Researcher: The target is nitrogen regulatory protein P-II from Alphaproteobacteria.

Target sequence: MVKLVEIGGLIKKGLGHTVVEKFSKNSDVVSVGFANGRASDMFDIQQFGDASEADILTLIVKERKSNFVFDELYNHLKLASQKNGVIFKSDIIAKSTVK

Starting minibinder sequence: MRVIVLIGGGKAYDEEGAEVIRISSDASIEEIVRIVEERLKKFSPDDIDEIWVQAPPSKVPARIVAAIKLALQDRLSERLGIREAIISAINIDN

Predicted structure:
């Protein structure tokens, strides 16, 4: 059974489409997508004074490659140098019930 | 050709020249897999280059879209011999 990891993010509106384009055909990425949302505190958009829109990013990736995909995503979003958002990994916890 | 399995309504991401299969988000994974299998029977496996599973996150959670993709990979390879197509799962609003 292939173990899967979720990579999530709250990223600048418009970047979700670029992530889908780059990662949708990657063999280590099982699914990629985003939803429109609001995340006023996480982006450099406070100069507008309004609630900001954001892309809520979700990737489901193979565990063995999750660090590699995470690093590629970090670089793609230019998170070292631009306020484009935040990404994180969470493990999928499977609990065996033997009864 | 490209096949787009569009679950939960909306507009397909890029439907020009594609075979679009529209399925309700109320369908079970097994129902989705059966519908796709039946619809693709009429094509030669070699004619199918890409299969896109597309669903909005408001209707279908990412983990379910991933499960649908994996189930389709197995069933279409086993039942229809579709083994070279690139299958992608895209969970976006449209």
């Amino acid at each position: 059974m292939v173990k899967l990891v979720e990579i999530g993010g709250l990223i600048k509106k418009g970047l979700g489409h670029t992530v889908v384009e780059k990662f949708s055909k990657n063999s280590d990425v099982v699914s990629v997508g985003f939803a429109n949302g609001r995340a006023s505190d996480m982006f450099d958009i406070q100069q507008f004074g309004d609630a900001s829109e954001a892309d809520i990013l979700t990737l489901i990736v193979k565990e063995r490659k999750s660090n590699f995909v995470f690093d590629e995503l970090y670089n793609h979003l230019k998170l070292a140098s631009q306020k484009n958002g935040v990404i994180f990994k969470s493990d999928i916890i499977a609990k065996s019930t033997v009864k | 050709m490209r096949v787009i399995v569009l679950i939960g309504g909306g507009k397909a991401y890029d439907e020009e020249g594609a075979e679009v299969i529209r399925i309700s988000s109320d369908a079970s994974i097994e129902e989705i897999v059966r519908i796709v299998e039946e619809r693709l029977k009429k094509f030669s496996p070699d004619d199918i280059d890409e299969i896109w599973v597309q669903a909005p996150p408001s209707k279908v959670p990412a983990r379910i879209v991933a499960a649908i993709k994996l189930a389709l990979q197995d069933r279409l390879s086993e039942r229809l011999g579709i083994r070279e197509a690139i299958i992608s799962a895209i969970n976006i609003d449209n």

Modeller: All structures and changes in binding here are computed predictions, not measurements.

Researcher: What does N91F do to the binder?

Modeller: Asn91, in the binder's fourth strand, makes backbone hydrogen bonds with target Val32 and Phe34. The variant scores below the starting design and has no reliable bound pose. Phenylalanine has the same backbone groups, so its side chain probably suits this strand pairing less well.

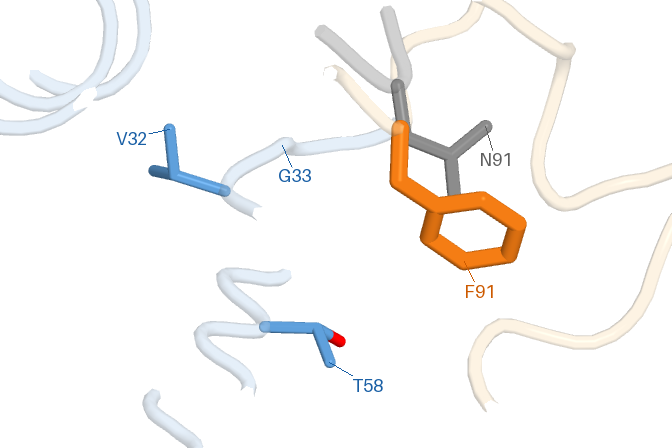
N91F near target Val32, Gly33 and Thr58, with the old side chain gray, the new one orange and target residues blue. Each close-up shows one of several predicted models, with close polar atoms joined by dashes; the description keeps to bonds found in a majority of the models.

Researcher: And I86Q/N91Y?

Modeller: Ile86, on the same strand as Asn91, rests against target Lys25. The pair gives a predicted loss, and its placement is uncertain. Another ring at 91 or a more polar residue at 86 could be responsible.

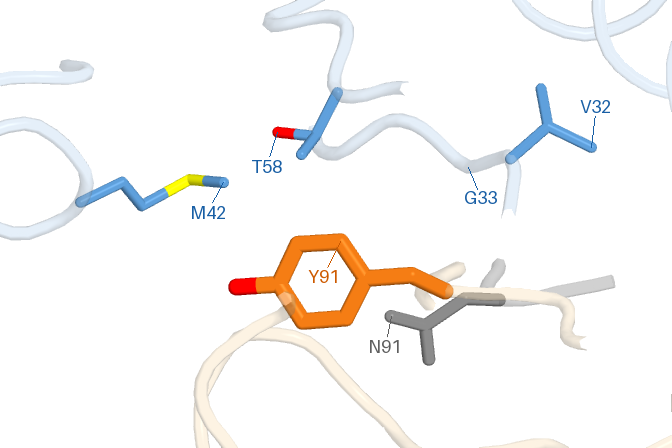
N91Y beside target Val32, Gly33, Met42 and Thr58.

Researcher: What about A62L?

Modeller: Ala62, in the binder's second helix, sits against target Thr58 and Ile60. Predicted affinity decreases. No dependable complex emerges, perhaps because leucine needs more room than the target's sheet leaves.

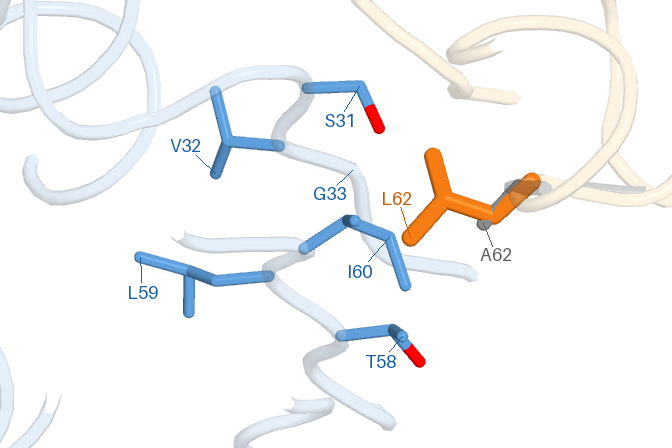
A62L with target Ser31 to Gly33 and Thr58 to Ile60.

Researcher: How does A66I fare?

Modeller: Ala66, one helical turn along, contacts target Val30 and Ile60. This variant scores below the start, with no convincing pose. Those neighbours are hydrophobic, but branched isoleucine may be too bulky to fit against them.

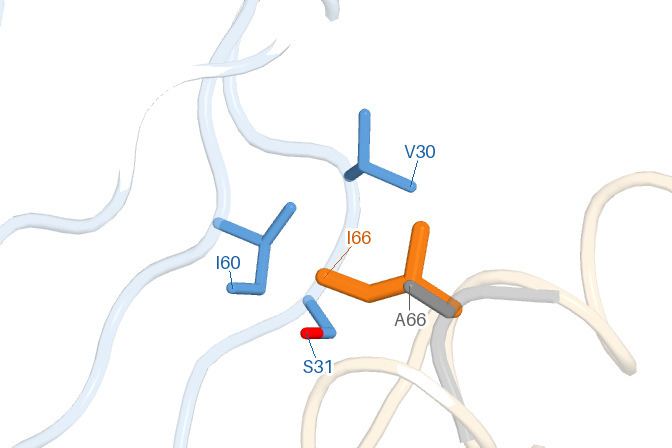
A66I laid onto the earlier design's pose, near target Val30, Ser31 and Ile60.

Researcher: And A66S?

Modeller: It replaces the same methyl group facing Val30 and Ile60. The result is a large predicted gain, making this the current lead. Ser66 hydrogen-bonds to target Ser31, and binder Leu70 picks up a contact with target Lys95. Serine seems small enough for the space while offering the target's hydroxyl a partner.

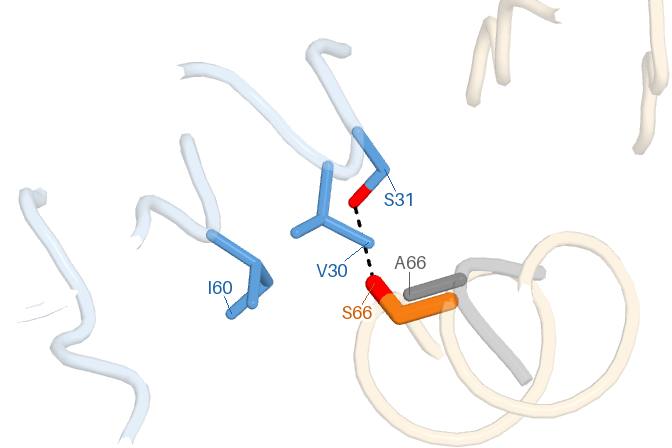
A66S with target Val30, Ser31 and Ile60.

Researcher: With Ser66 in place, what does I90F/D93L do?

Modeller: Binder Ile90 lies against Val20 and Ser24 in a target helix, while Asp93 only grazes target Phe34 and Ala35. Predicted affinity decreases sharply, and the binder cannot be placed with confidence. The ring might crowd the helix, but its effect cannot be separated from that of D93L.

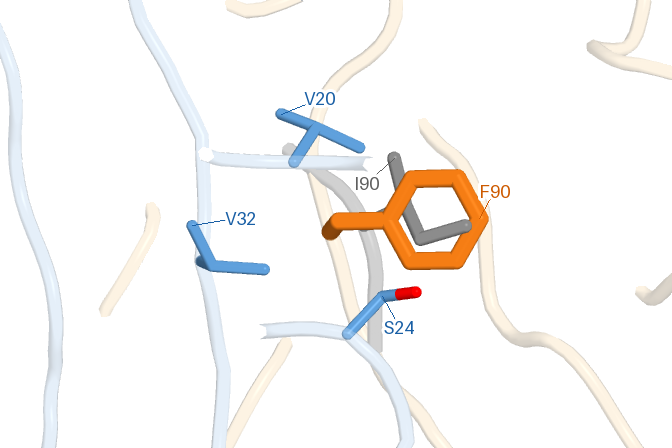
I90F overlaid on the earlier design's pose, with target Val20, Ser24 and Val32.

Researcher: What happens with A67E?

Modeller: Ala67, in the binder's second helix, has no consistent contact with the target. The variant scores far below the current lead and lacks a reliable pose. The contacts do not explain why.

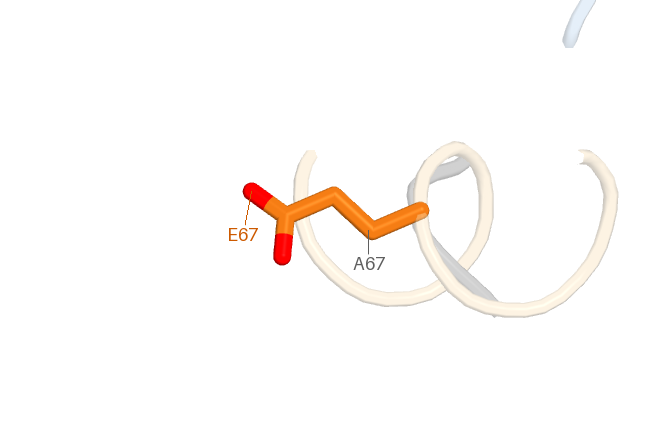
A67E laid onto the earlier design's pose, with no target residue close enough to draw.

Researcher: And W52Y?

Modeller: Trp52, in the binder's third strand, just brushes target Lys25. Predicted affinity is essentially unchanged, so the mutation is not kept. Tyr52 hydrogen-bonds to Lys25 and binder Tyr13 meets target Val20, but extra contacts need not add up to a net benefit.

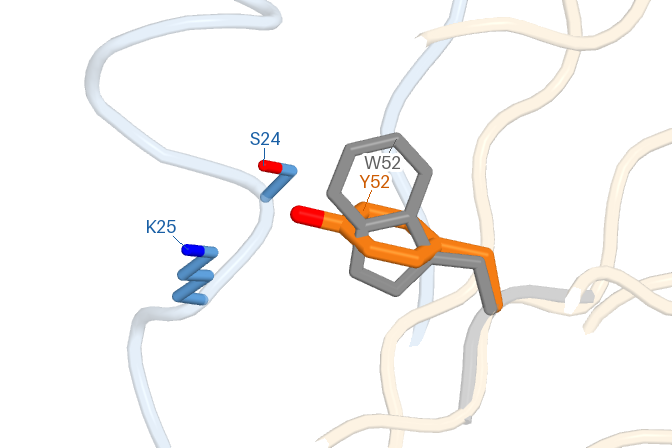
W52Y beside target Ser24 and Lys25.

Researcher: What about I29L/N91T?

Modeller: Ile29, in the binder's first helix, makes no lasting target contact, while Asn91 pairs with target Val32 and Phe34. There is a large predicted loss, and the binding mode is unclear. Threonine could disturb the pairing, or leucine the binder's own packing, but neither is isolated here.

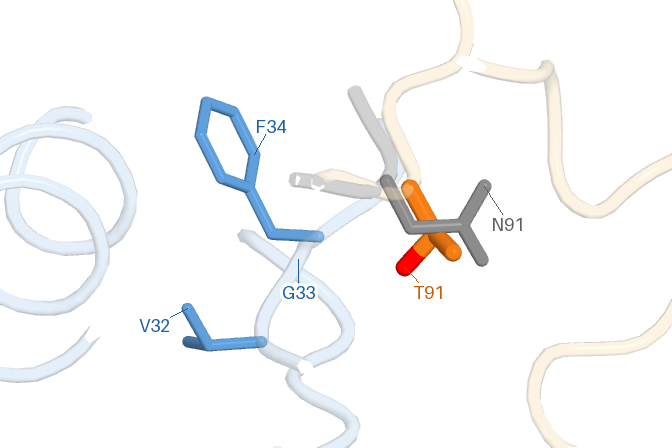
N91T alongside target Val32, Gly33 and Phe34.

Researcher: How does A67E/Q73E compare?

Modeller: Ala67 and Gln73 both lie in the binder's second helix, and neither touches the target consistently. The variant scores above the current lead and replaces it, carrying both glutamates forward with Ser66. Neither glutamate settles against the target. Since A67E alone gives a large predicted loss, Q73E makes the difference in this pair, though the contacts do not show how, and its effect alone is unknown.

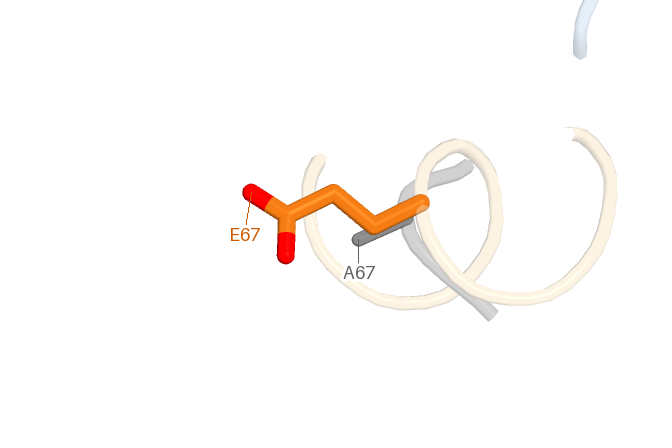
A67E, with no target residue near enough to show.

Researcher: And F43Y?

Modeller: Phe43 sits in a binder loop without a regular target partner. The variant scores about level with the current lead, which stays. Tyr43 finds no partner either, so its hydroxyl probably adds little to the interface.

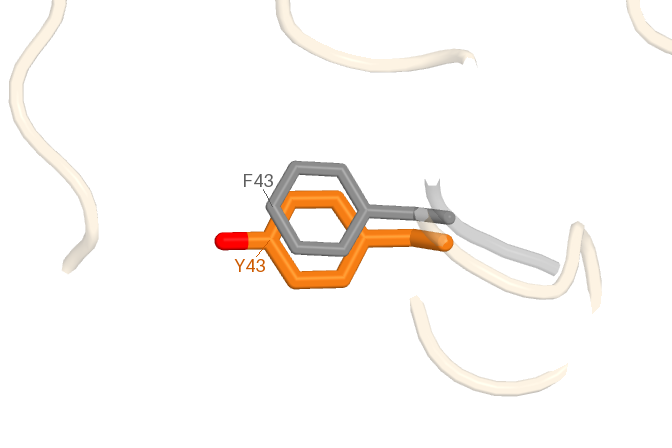
F43Y, with no target residue within drawing range.

Researcher: What does S66V/I92L do?

Modeller: In the current lead, Ser66 touches target Val30 and Ile60 and hydrogen-bonds to Ser31. Ile92, just past the binder's fourth strand, lies on target Gly33 and Phe34. Predicted affinity decreases steeply, with no trustworthy pose. Losing the hydroxyl at 66 is a plausible cause, but this pair alone cannot establish that.

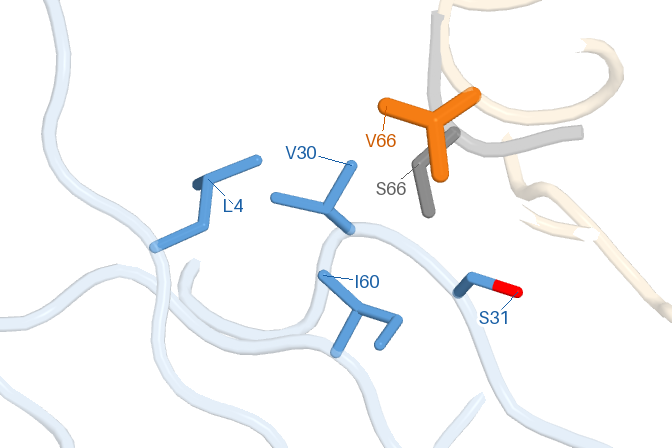
S66V among target Leu4, Val30, Ser31 and Ile60.

Researcher: What about K69V?

Modeller: Binder Lys69 reaches from the second helix to hydrogen-bond with the backbone of target Val29 and Val30, and also leans on Val30. The mutation brings a predicted loss. Val69 still touches Val30, but its side chain cannot donate hydrogen bonds, which likely matters. Binder Ser66 loses its contacts with target Val30 and Ser31, and binder Pro57 leaves target Ala35. New contacts, from binder Ile86 to target Ser27 and between the backbones of binder Ala89 and target Val30, apparently do not compensate.

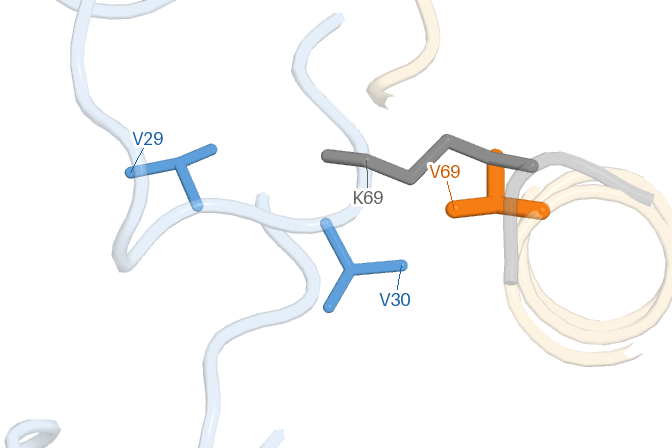
K69V next to target Val29 and Val30.

Researcher: And I92L by itself?

Modeller: Ile92 contacts target Gly33 and Phe34. The variant scores below the current lead. Leu92 keeps Phe34 but trades Gly33 for target Val20, suggesting that shape matters here as well as hydrophobicity.

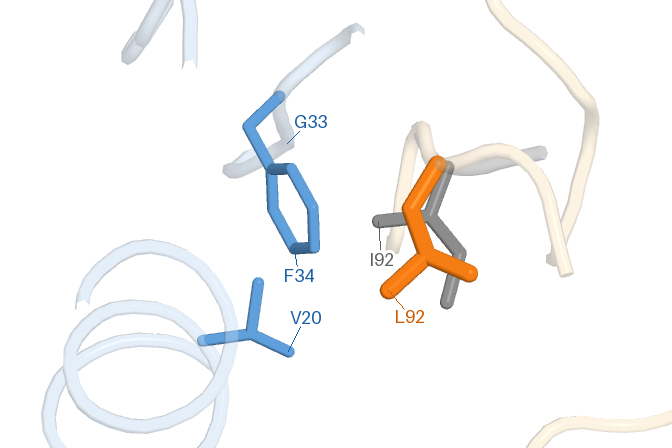
I92L with target Val20, Gly33 and Phe34.

Researcher: How does A62W fare?

Modeller: In the current lead, Ala62 rests on target Ile60. The predicted loss is large. Trp62 touches target Thr58 instead, and binder Ser66 loses its packing against Val30 and Ile60. Together with A62L, this suggests that larger residues keep the helix from seating closely.

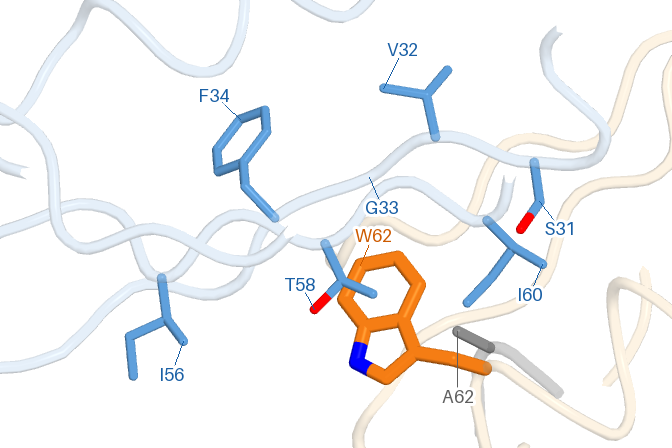
A62W near target Ser31 to Phe34, Ile56, Thr58 and Ile60.

Researcher: And S66V by itself?

Modeller: Ser66 has its hydrogen bond to target Ser31 and its contacts with Val30 and Ile60. Valine scores far below the current lead and leaves the pose uncertain, so it needs no help from I92L to do so. Like isoleucine at this position, it branches near the backbone and lacks a hydroxyl, and both features may hurt.

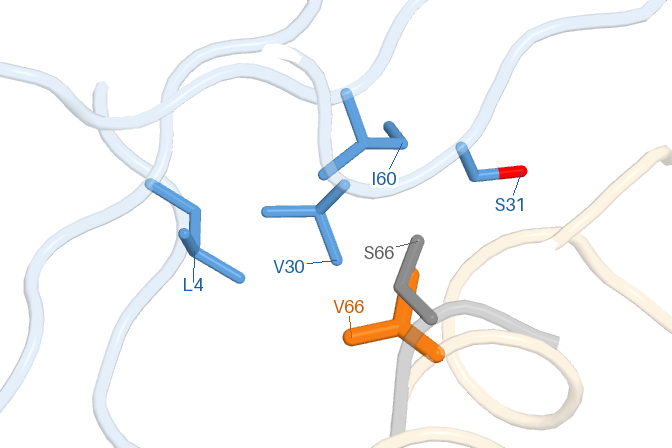
S66V with target Leu4, Val30, Ser31 and Ile60.

Researcher: What does W52Y do on the current lead?

Modeller: Trp52 again makes only glancing contact with target Lys25. Predicted affinity increases, and this variant becomes the current lead. Tyr52 hydrogen-bonds to Lys25, plausibly giving the lysine a better polar partner. The same bond brings no predicted gain before Glu67 and Glu73 are present, so the benefit may depend on the background, in a way the contacts do not explain.

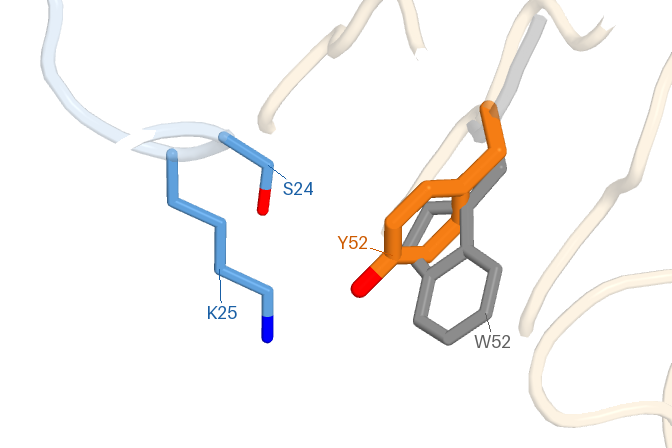
W52Y near target Ser24 and Lys25.

Researcher: What about A89I?

Modeller: Binder Ala89, in the fourth strand, sits against target Ser31 and makes a backbone hydrogen bond with Val32. A large predicted loss follows, with no well-defined complex. The bigger side chain probably prevents the strands from approaching closely.

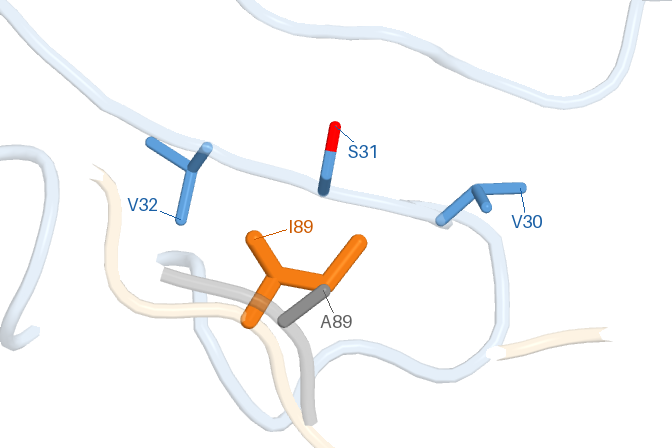
A89I superimposed on the earlier design's pose, with target Val30, Ser31 and Val32.

Researcher: And N91I?

Modeller: Asn91 pairs through its backbone with target Val32 and Phe34. Predicted affinity decreases greatly. Ile91 keeps that pairing, but the binder shifts: its Ala62 loses target Ile60, and its Ser66 loses Val30 and Ile60. The asparagine side chain may therefore help set the binder's orientation, which would fit the predicted loss in every variant that replaces it.

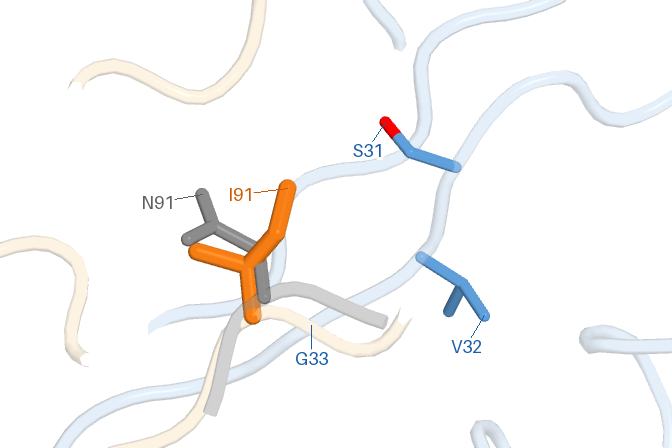
N91I beside target Ser31, Val32 and Gly33.

Researcher: Which design comes out best overall?

Modeller: The one carrying W52Y/A66S/A67E/Q73E. It scores far above the start, and its interface is predicted with confidence.

Final sequence: MRVIVLIGGGKAYDEEGAEVIRISSDASIEEIVRIVEERLKKFSPDDIDEIYVQAPPSKVPARIVSEIKLALEDRLSERLGIREAIISAINIDN

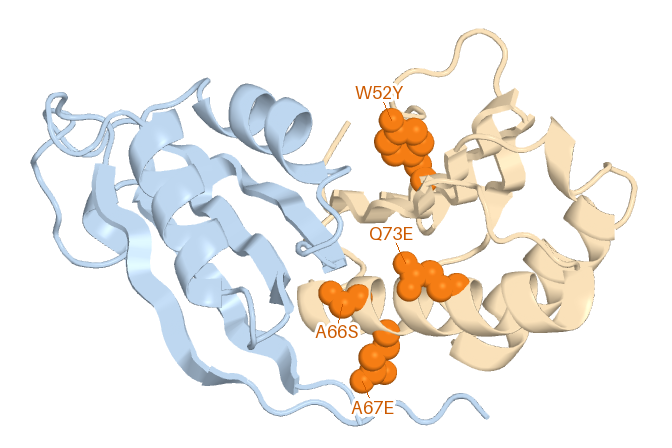
The final complex, with the target pale blue, the binder pale orange and side chains that differ from the start as orange spheres.

Researcher: So what does this target want from a binder?

Modeller: The predictions favor a strand paired with the backbone of target Val32 and Phe34, and a helix seated closely over target Val30 and Ile60. On the binder's strand they favor small alanine at 89 and asparagine at 91, with isoleucine retained at 90 against target Val20 and Ser24, and at 92 against Phe34. On the helix they favor alanine at 62, serine at 66 to bond with target Ser31, and lysine at 69 to reach the target backbone, while Leu70 covers Val30.

Target Lys25 is met by a salt bridge from binder Glu50, a hydrogen bond from Tyr52 and packing from Ile86. Glutamates at 67 and 73 are favored together, despite making no stable target contact.

The predictions argue against added hydrophobic bulk at 62, 66 and 89, aromatic or branched replacements at 91, leucine at 92, removing the hydrogen-bond donor at 69, and introducing Glu67 without Glu73. On this surface they favor a close fit and well-placed polar groups over larger hydrophobic side chains.